Scientist: The binder covers a patch of strands and loops on a bacterial luciferase domain-containing protein. The target is: MDTPSVNRIAETVSAWPGIQTDRLPSNGTDFLLGRREIGHVHGNDSVDIPFPRRVRDELVAAGRAQPHHWLVQSGWVTIPLCTATDVERAIELLKLSYELAVN

The starting nanobody, numbered sequentially along its chain, is: QVQLQESGGGLVQAGGSLRLSCAASGYTVSSIDMGWYRQAPGKEREFVAAILSNGDIYYADSVKGRFTISRDNAKNTVYLQMNSLKPEDTAVYYCAAIFLKSGDKVYWGQGTQVTVSS

Predicted structure:
């Protein structure tokens, strides 16, 4: 995905109340709410988001996200960033993770 | 850099047990996500079990109830207790240290062969 489209993820998420962002290696970005990780971006390639296992199962069954490549049975999901629609879905699912953390 | 050394593999009859060990250096095993993966000939490497830094534990469906992952922080070692072994469990077993925030960097051990005879 092109850099401006991926940067919009960080710009959008960083505006949410209480979000802190940290830089990660290889042009990555981590999104935190206090001590809780909301999700992180790997360069221009993908977004990883932690969920309770039941939420992860629902998202994967619906085709909204993939299991994490390495932690395939965990609550982590991955959203590959291939299209503009993928970027919007990544923001939507990061918002879901955020809402679970604030509630 | 984390370095991983597996041991405990071997030949065992179906129904038998083995305990794999993964000794780590360079990082404390309780501070990183650790996993076991396996690869049978002609197949892709597949997930077996993980113990996350926060203590959460996950298993592949095919091993639930038979395999137990654990860690011993004093020895900086992760274990895989494998009970009720089946011929389908035959594979090279790899210990992994997974750094989710470093681009999903994975450090692998060299692997240990497990062979389950019928």
């Amino acid at each position: 995905m092109d850099t401006p489209s991926v940067n919009r993820i960080a710009e959008t998420v960083s505006a949410w109340p209480g979000i802190q962002t940290d830089r990660l290696p290889s042009n990555g970005t981590d999104f935190l709410l206090g001590r809780r990780e909301i999700g992180h971006v790997h360069g221009n390639d993908s977004v990883d988001i932690p969920f309770p296992r039941r939420v992860r199962d629902e998202l994967v069954a619906a085709g909204r996200a993939q299991p994490h490549h390495w932690l395939v049975q965990s609550g982590w999901v991955t959203i590959p960033l291939c299209t503009a629609t993928d970027v919007e879905r990544a923001i939507e699912l990061l918002k879901l993770s955020y809402e679970l953390a604030v509630n | 850099q984390v370095q991983l050394q597996e041991s405990g593999g071997g030949l065992v009859q179906a129904g038998g047990s083995l305990r794999l060990s993964c000794a780590a250096s360079g990082y404390t095993v309780s501070s990183i996500d650790m996993g076991w993966y396996r690869q049978a000939p002609g197949k892709e490497r597949e997930f077996v079990a993980a113990i996350l830094s926060n203590g959460d534990i996950y298993y592949a469906d095919s091993v639930k109830g038979r395999f137990t992952i654990s860690r011993d922080n004093a020895k900086n070692t992760v274990y895989l207790q494998m009970n009720s072994l089946k011929p389908e469990d035959t594979a090279v077993y790899y210990c992994a240290a997974i750094f989710l925030k470093s681009g999903d960097k994975v450090y692998w051990g060299q692997g240990t062969q497990v062979t389950v005879s019928s």

Colleague: That patch mixes aromatic, aliphatic and acidic side chains. All the structures and binding effects we discuss are computed, not measured.

Scientist: The first mutant changes the binder's D to V at position 33 and K to Y at position 101. D33 grazes the target's L71, while K101, in CDR3, lies against L24 and forms salt bridges with D30 and E37. What happens?

Colleague: Predicted affinity is about unchanged, so the start remains the running best. V33 still grazes L71. Y101 meets the target's L24 and H40 and hydrogen-bonds to E37, perhaps offsetting the lost salt bridges.

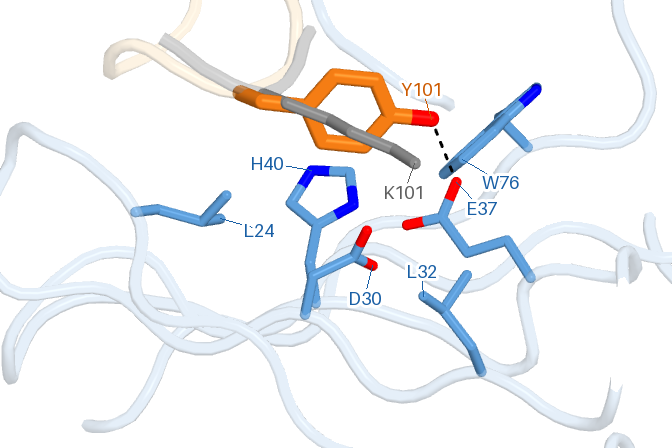
K to Y at position 101 near L24, D30, E37 and H40, with the old side chain gray, the new orange and target residues blue. Throughout, dashed lines are the polar contacts of just the one model drawn; some don't hold up in repeat predictions, and the text doesn't count them.

Scientist: What about D to N at position 33 with G to Q at position 103? G103 only brushes the target's H42.

Colleague: This mutant is predicted to bind more tightly and becomes the running best. N33 has no lasting contact, while Q103 reaches the target's S26 and H42. That added surface may help, but neither substitution is tested alone.

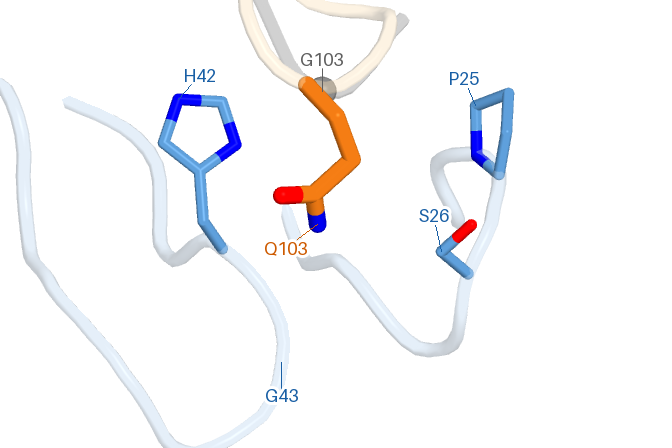
G to Q at position 103, with the target's S26 and H42.

Scientist: Next come Y to D at position 58 and L to P at position 100. Y58, in CDR2, rests on the target's Q73 and S74. L100 nestles against H68, L71 and W76, its backbone hydrogen-bonding to H40.

Colleague: Predicted affinity decreases sharply, and the binder cannot be placed reliably. Proline lacks a backbone hydrogen to donate and restricts the loop, though the new charge at 58 could also be responsible.

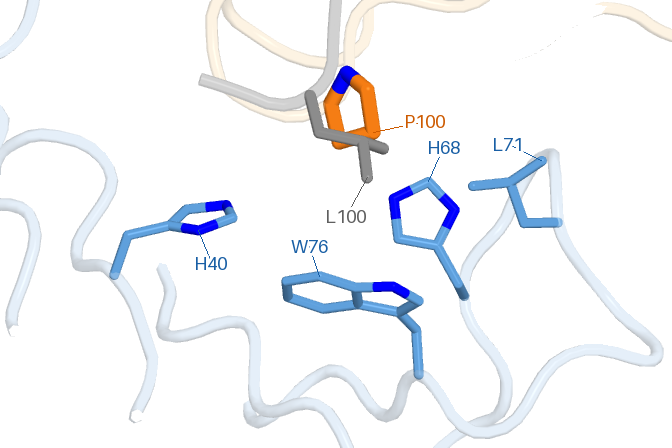
L to P at position 100, with H40, H68, L71 and W76.

Scientist: And Y to N at position 58 alone, again replacing the ring against Q73 and S74?

Colleague: It is expected to be a stronger binder and is the new running best. N58 keeps those neighbors and adds a hydrogen bond to the Q73 backbone, suggesting that a small amide suits this polar loop. The binder's N33 also settles against L71, and its I98 against W70.

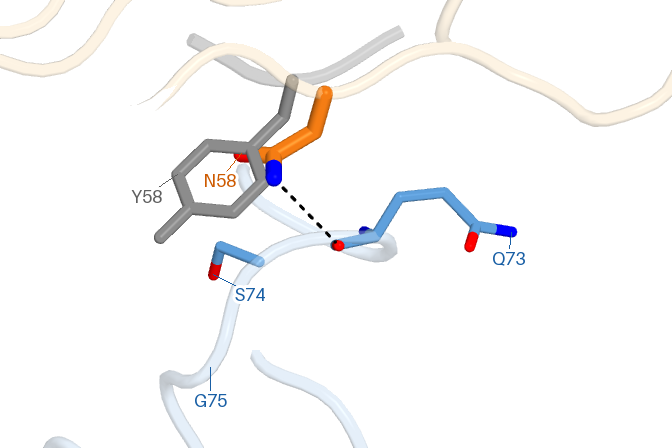
Y to N at position 58, beside Q73 and S74.

Scientist: The binder's D104 hydrogen-bonds to the target's H68 but sits near the like-charged D48. How does D to E at position 104 fare?

Colleague: It is predicted to bind more weakly. E104 keeps the bond and the nearby like charge, and adds contact with H42. The longer side chain may simply fit less comfortably.

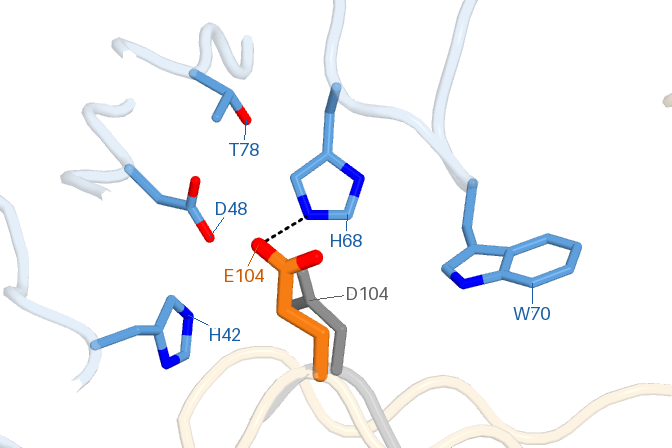
D to E at position 104, among H42, D48 and H68.

Scientist: What of S to G at position 102, where serine skims the target's P25?

Colleague: Predicted affinity decreases greatly. The G102 backbone gains a hydrogen bond to H42, and the binder's I98 shifts from W70 to L71. Glycine may make CDR3 too flexible.

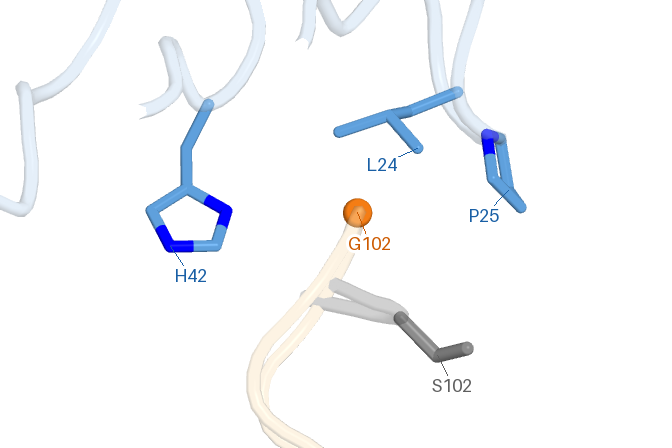
S to G at position 102, near P25 and H42.

Scientist: Now L to Y at position 100. In the running best, this leucine touches H68, L71 and W76, with backbone bonds to H40 and H42.

Colleague: The mutant is expected to be a much weaker binder, and no dependable complex emerges. The ring is probably too bulky for that space.

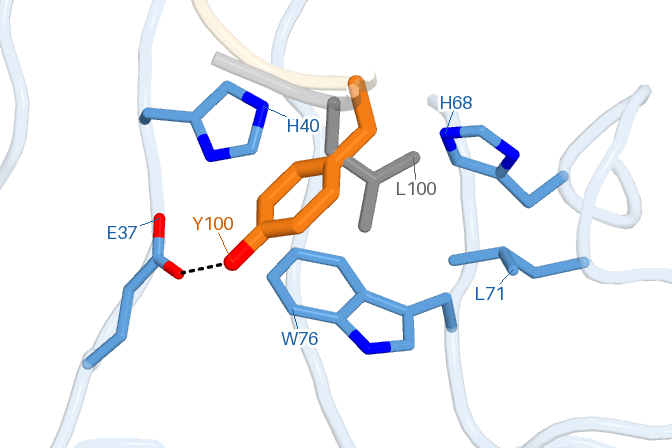
L to Y at position 100, with H68, L71 and W76.

Scientist: Suppose we pair A to D at position 50 with D to Y at position 104. A50 lightly touches the target's L71, and D104 bonds to H68.

Colleague: That mutant is predicted to bind far more weakly. Y104 lies against H42, H69 and W70 without the H68 bond, and the binder's N58 loses its bond to Q73. D50 puts a charge beside hydrophobic L71, so either substitution could be costly.

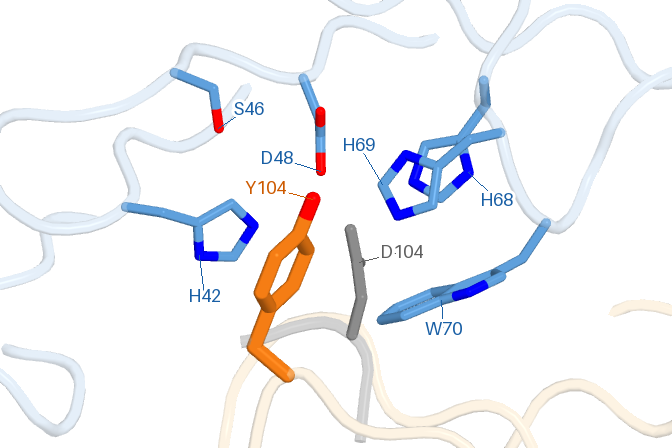
D to Y at position 104, with H42, H68, H69 and W70.

Scientist: The binder's I98 leans on the target's W70. What does I to T at position 98 do?

Colleague: Predicted affinity decreases steeply, leaving the binding arrangement uncertain. Smaller, polar threonine probably covers the tryptophan poorly or gives CDR3 less support.

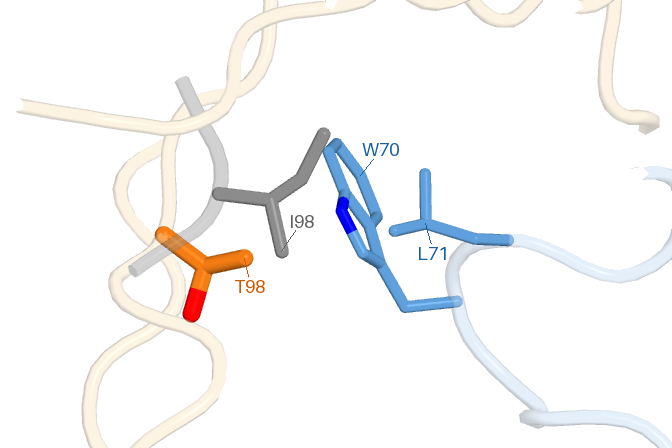
I to T at position 98, beside W70 and L71.

Scientist: How about L to I at position 100 with V to A at position 106? L100 sits against H68, L71 and W76, and V106 against W70.

Colleague: This is expected to be a weaker binder. Both new residues keep the same partners, so the contacts don't explain it. Isoleucine's different branching or alanine's smaller surface might loosen the fit.

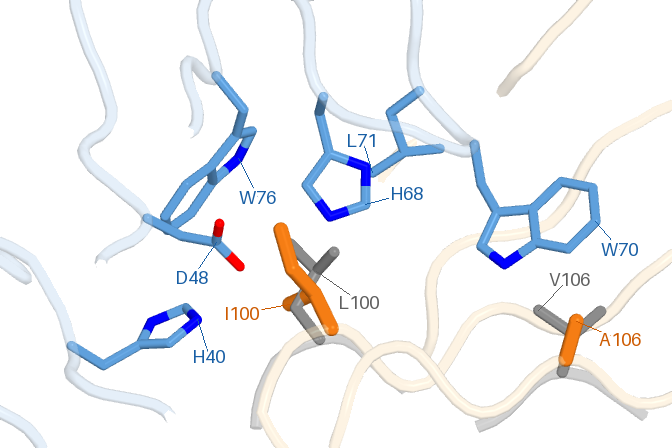
L to I at position 100 and V to A at position 106, with H68, W70, L71 and W76.

Scientist: And L to N at position 100 alone, in that same spot by H68, L71 and W76?

Colleague: It is predicted to bind much more weakly. N100 retains those neighbors and the backbone bonds, although the binder's Q103 leaves S26. Burying a polar amide there is probably costly, even at a size close to leucine's.

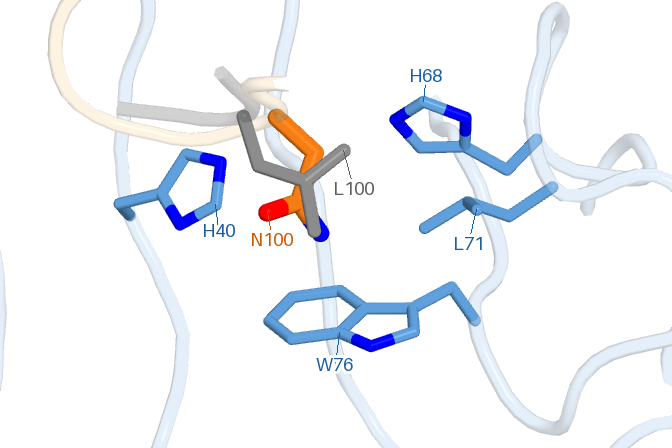
L to N at position 100, with H40, H68, L71 and W76.

Scientist: What about D to T at position 104, replacing the acid that bonds to H68 near D48?

Colleague: There is a large decrease in predicted affinity. T104 only skirts its neighbors and loses the H68 bond, while the binder's I98 leaves W70. That bond seems to be worth more than relieving the charge repulsion.

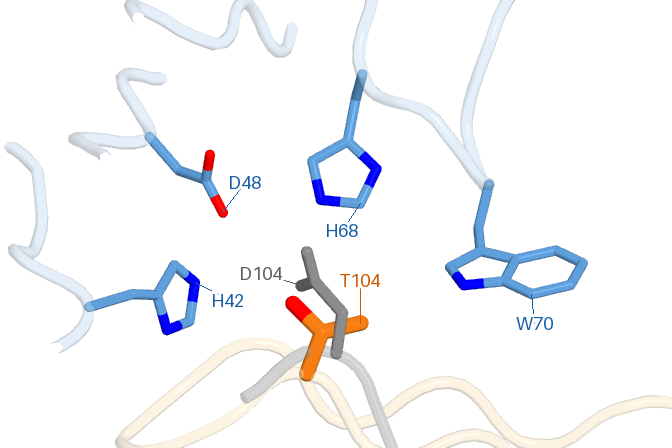
D to T at position 104, with H42, D48, H68 and W70.

Scientist: Take L to V at position 100 with V to N at position 106. The old residues cover the target's H68, L71 and W76, and W70, respectively.

Colleague: The mutant is expected to be a far weaker binder, with no trustworthy placement. Valine may underfill its site and asparagine may suit W70 poorly, but their effects can't be separated.

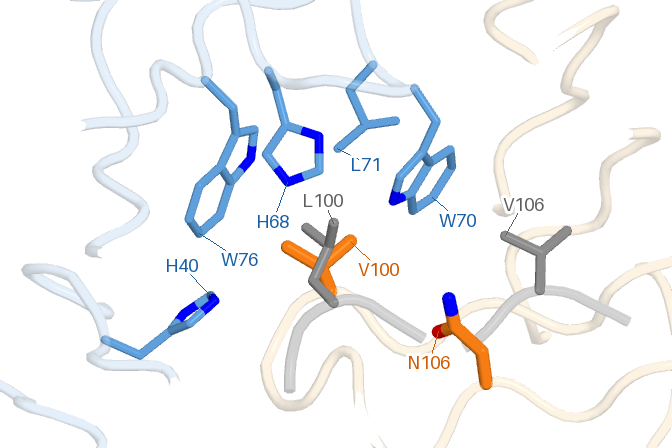
L to V at position 100 and V to N at position 106, with W70, L71 and W76.

Scientist: Then N to Q at position 58 with L to F at position 100? N58 bonds to the Q73 backbone, and L100 touches H68, L71 and W76.

Colleague: Predicted affinity decreases drastically, and the model finds no convincing complex. Phenylalanine may crowd the site, as tyrosine seems to, though the longer glutamine could also miss Q73.

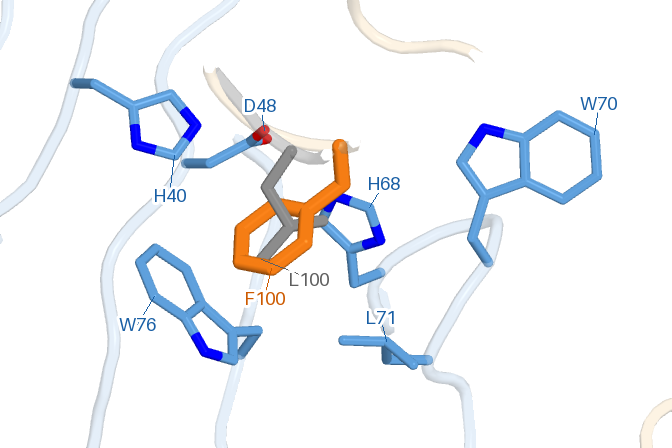
L to F at position 100, with H68, L71 and W76.

Scientist: What does S to Q at position 102 give, replacing the serine that skims P25?

Colleague: Predicted affinity increases, making this the running best. Q102 makes no persistent contact with the target, so the contacts don't explain the gain. It may favor a useful loop shape.

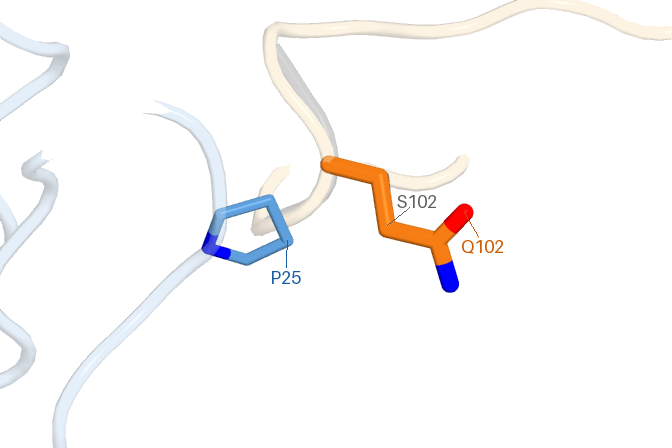
S to Q at position 102, near P25.

Scientist: Consider K to H at position 101 with Q to H at position 103. K101 touches L24 and pairs with D30 and E37, while Q103 meets S26 and H42.

Colleague: This mutant is predicted to bind about as tightly, so the running best stands. H101 touches L24 and H40 and hydrogen-bonds to E37, much as tyrosine does, possibly compensating for the salt bridges. H103 keeps only H42.

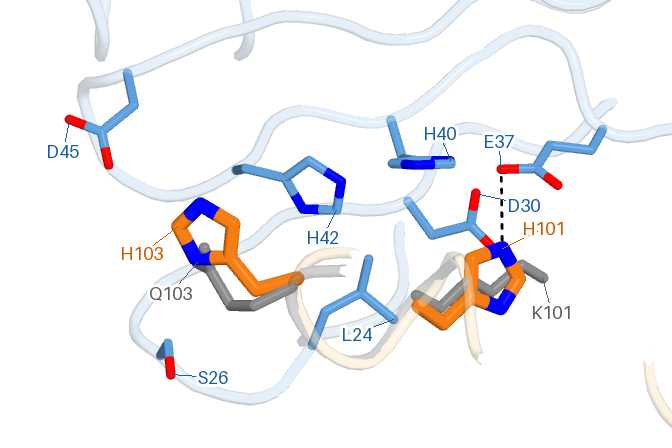
K to H at position 101 and Q to H at position 103, with L24, S26, E37, H40 and H42.

Scientist: Which design is best overall?

Colleague: The one carrying D to N at position 33, Y to N at position 58, S to Q at position 102 and G to Q at position 103. It is predicted to bind far more tightly than the start, with a confidently modelled interface. Its sequence is: QVQLQESGGGLVQAGGSLRLSCAASGYTVSSINMGWYRQAPGKEREFVAAILSNGDINYADSVKGRFTISRDNAKNTVYLQMNSLKPEDTAVYYCAAIFLKQQDKVYWGQGTQVTVSS

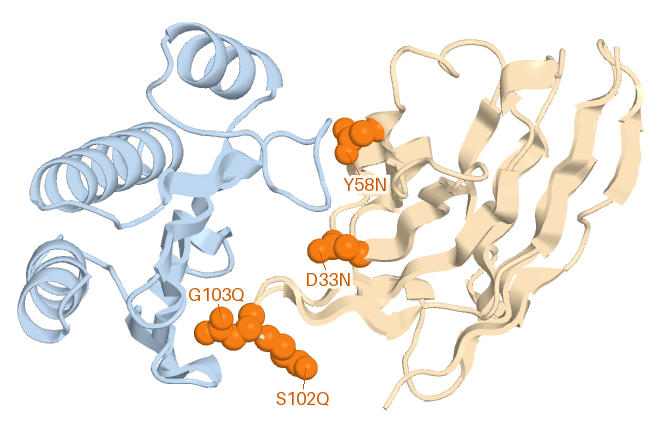
The final complex, with the target pale blue, the binder pale orange and side chains that differ from the start as orange spheres.

Scientist: So what does this target want from a binder?

Colleague: The predictions favor hydrophobic cover for its W70 and L71, supplied by the binder's Y37, L52, V106 and W108, with isoleucine retained at 98 and F47 against the target's V72 and Q73. They favor leucine at 100, fitted against H68, L71 and W76, and aspartate at 104, bonded to H68. Asparagine suits 58, and glutamine suits 102 and, with N33, 103. Position 101 appears tolerant, accepting lysine, tyrosine or histidine able to engage E37. They argue against bulky or polar residues at 100, threonine at 98, glycine at 102, and lengthening or removing the acid at 104.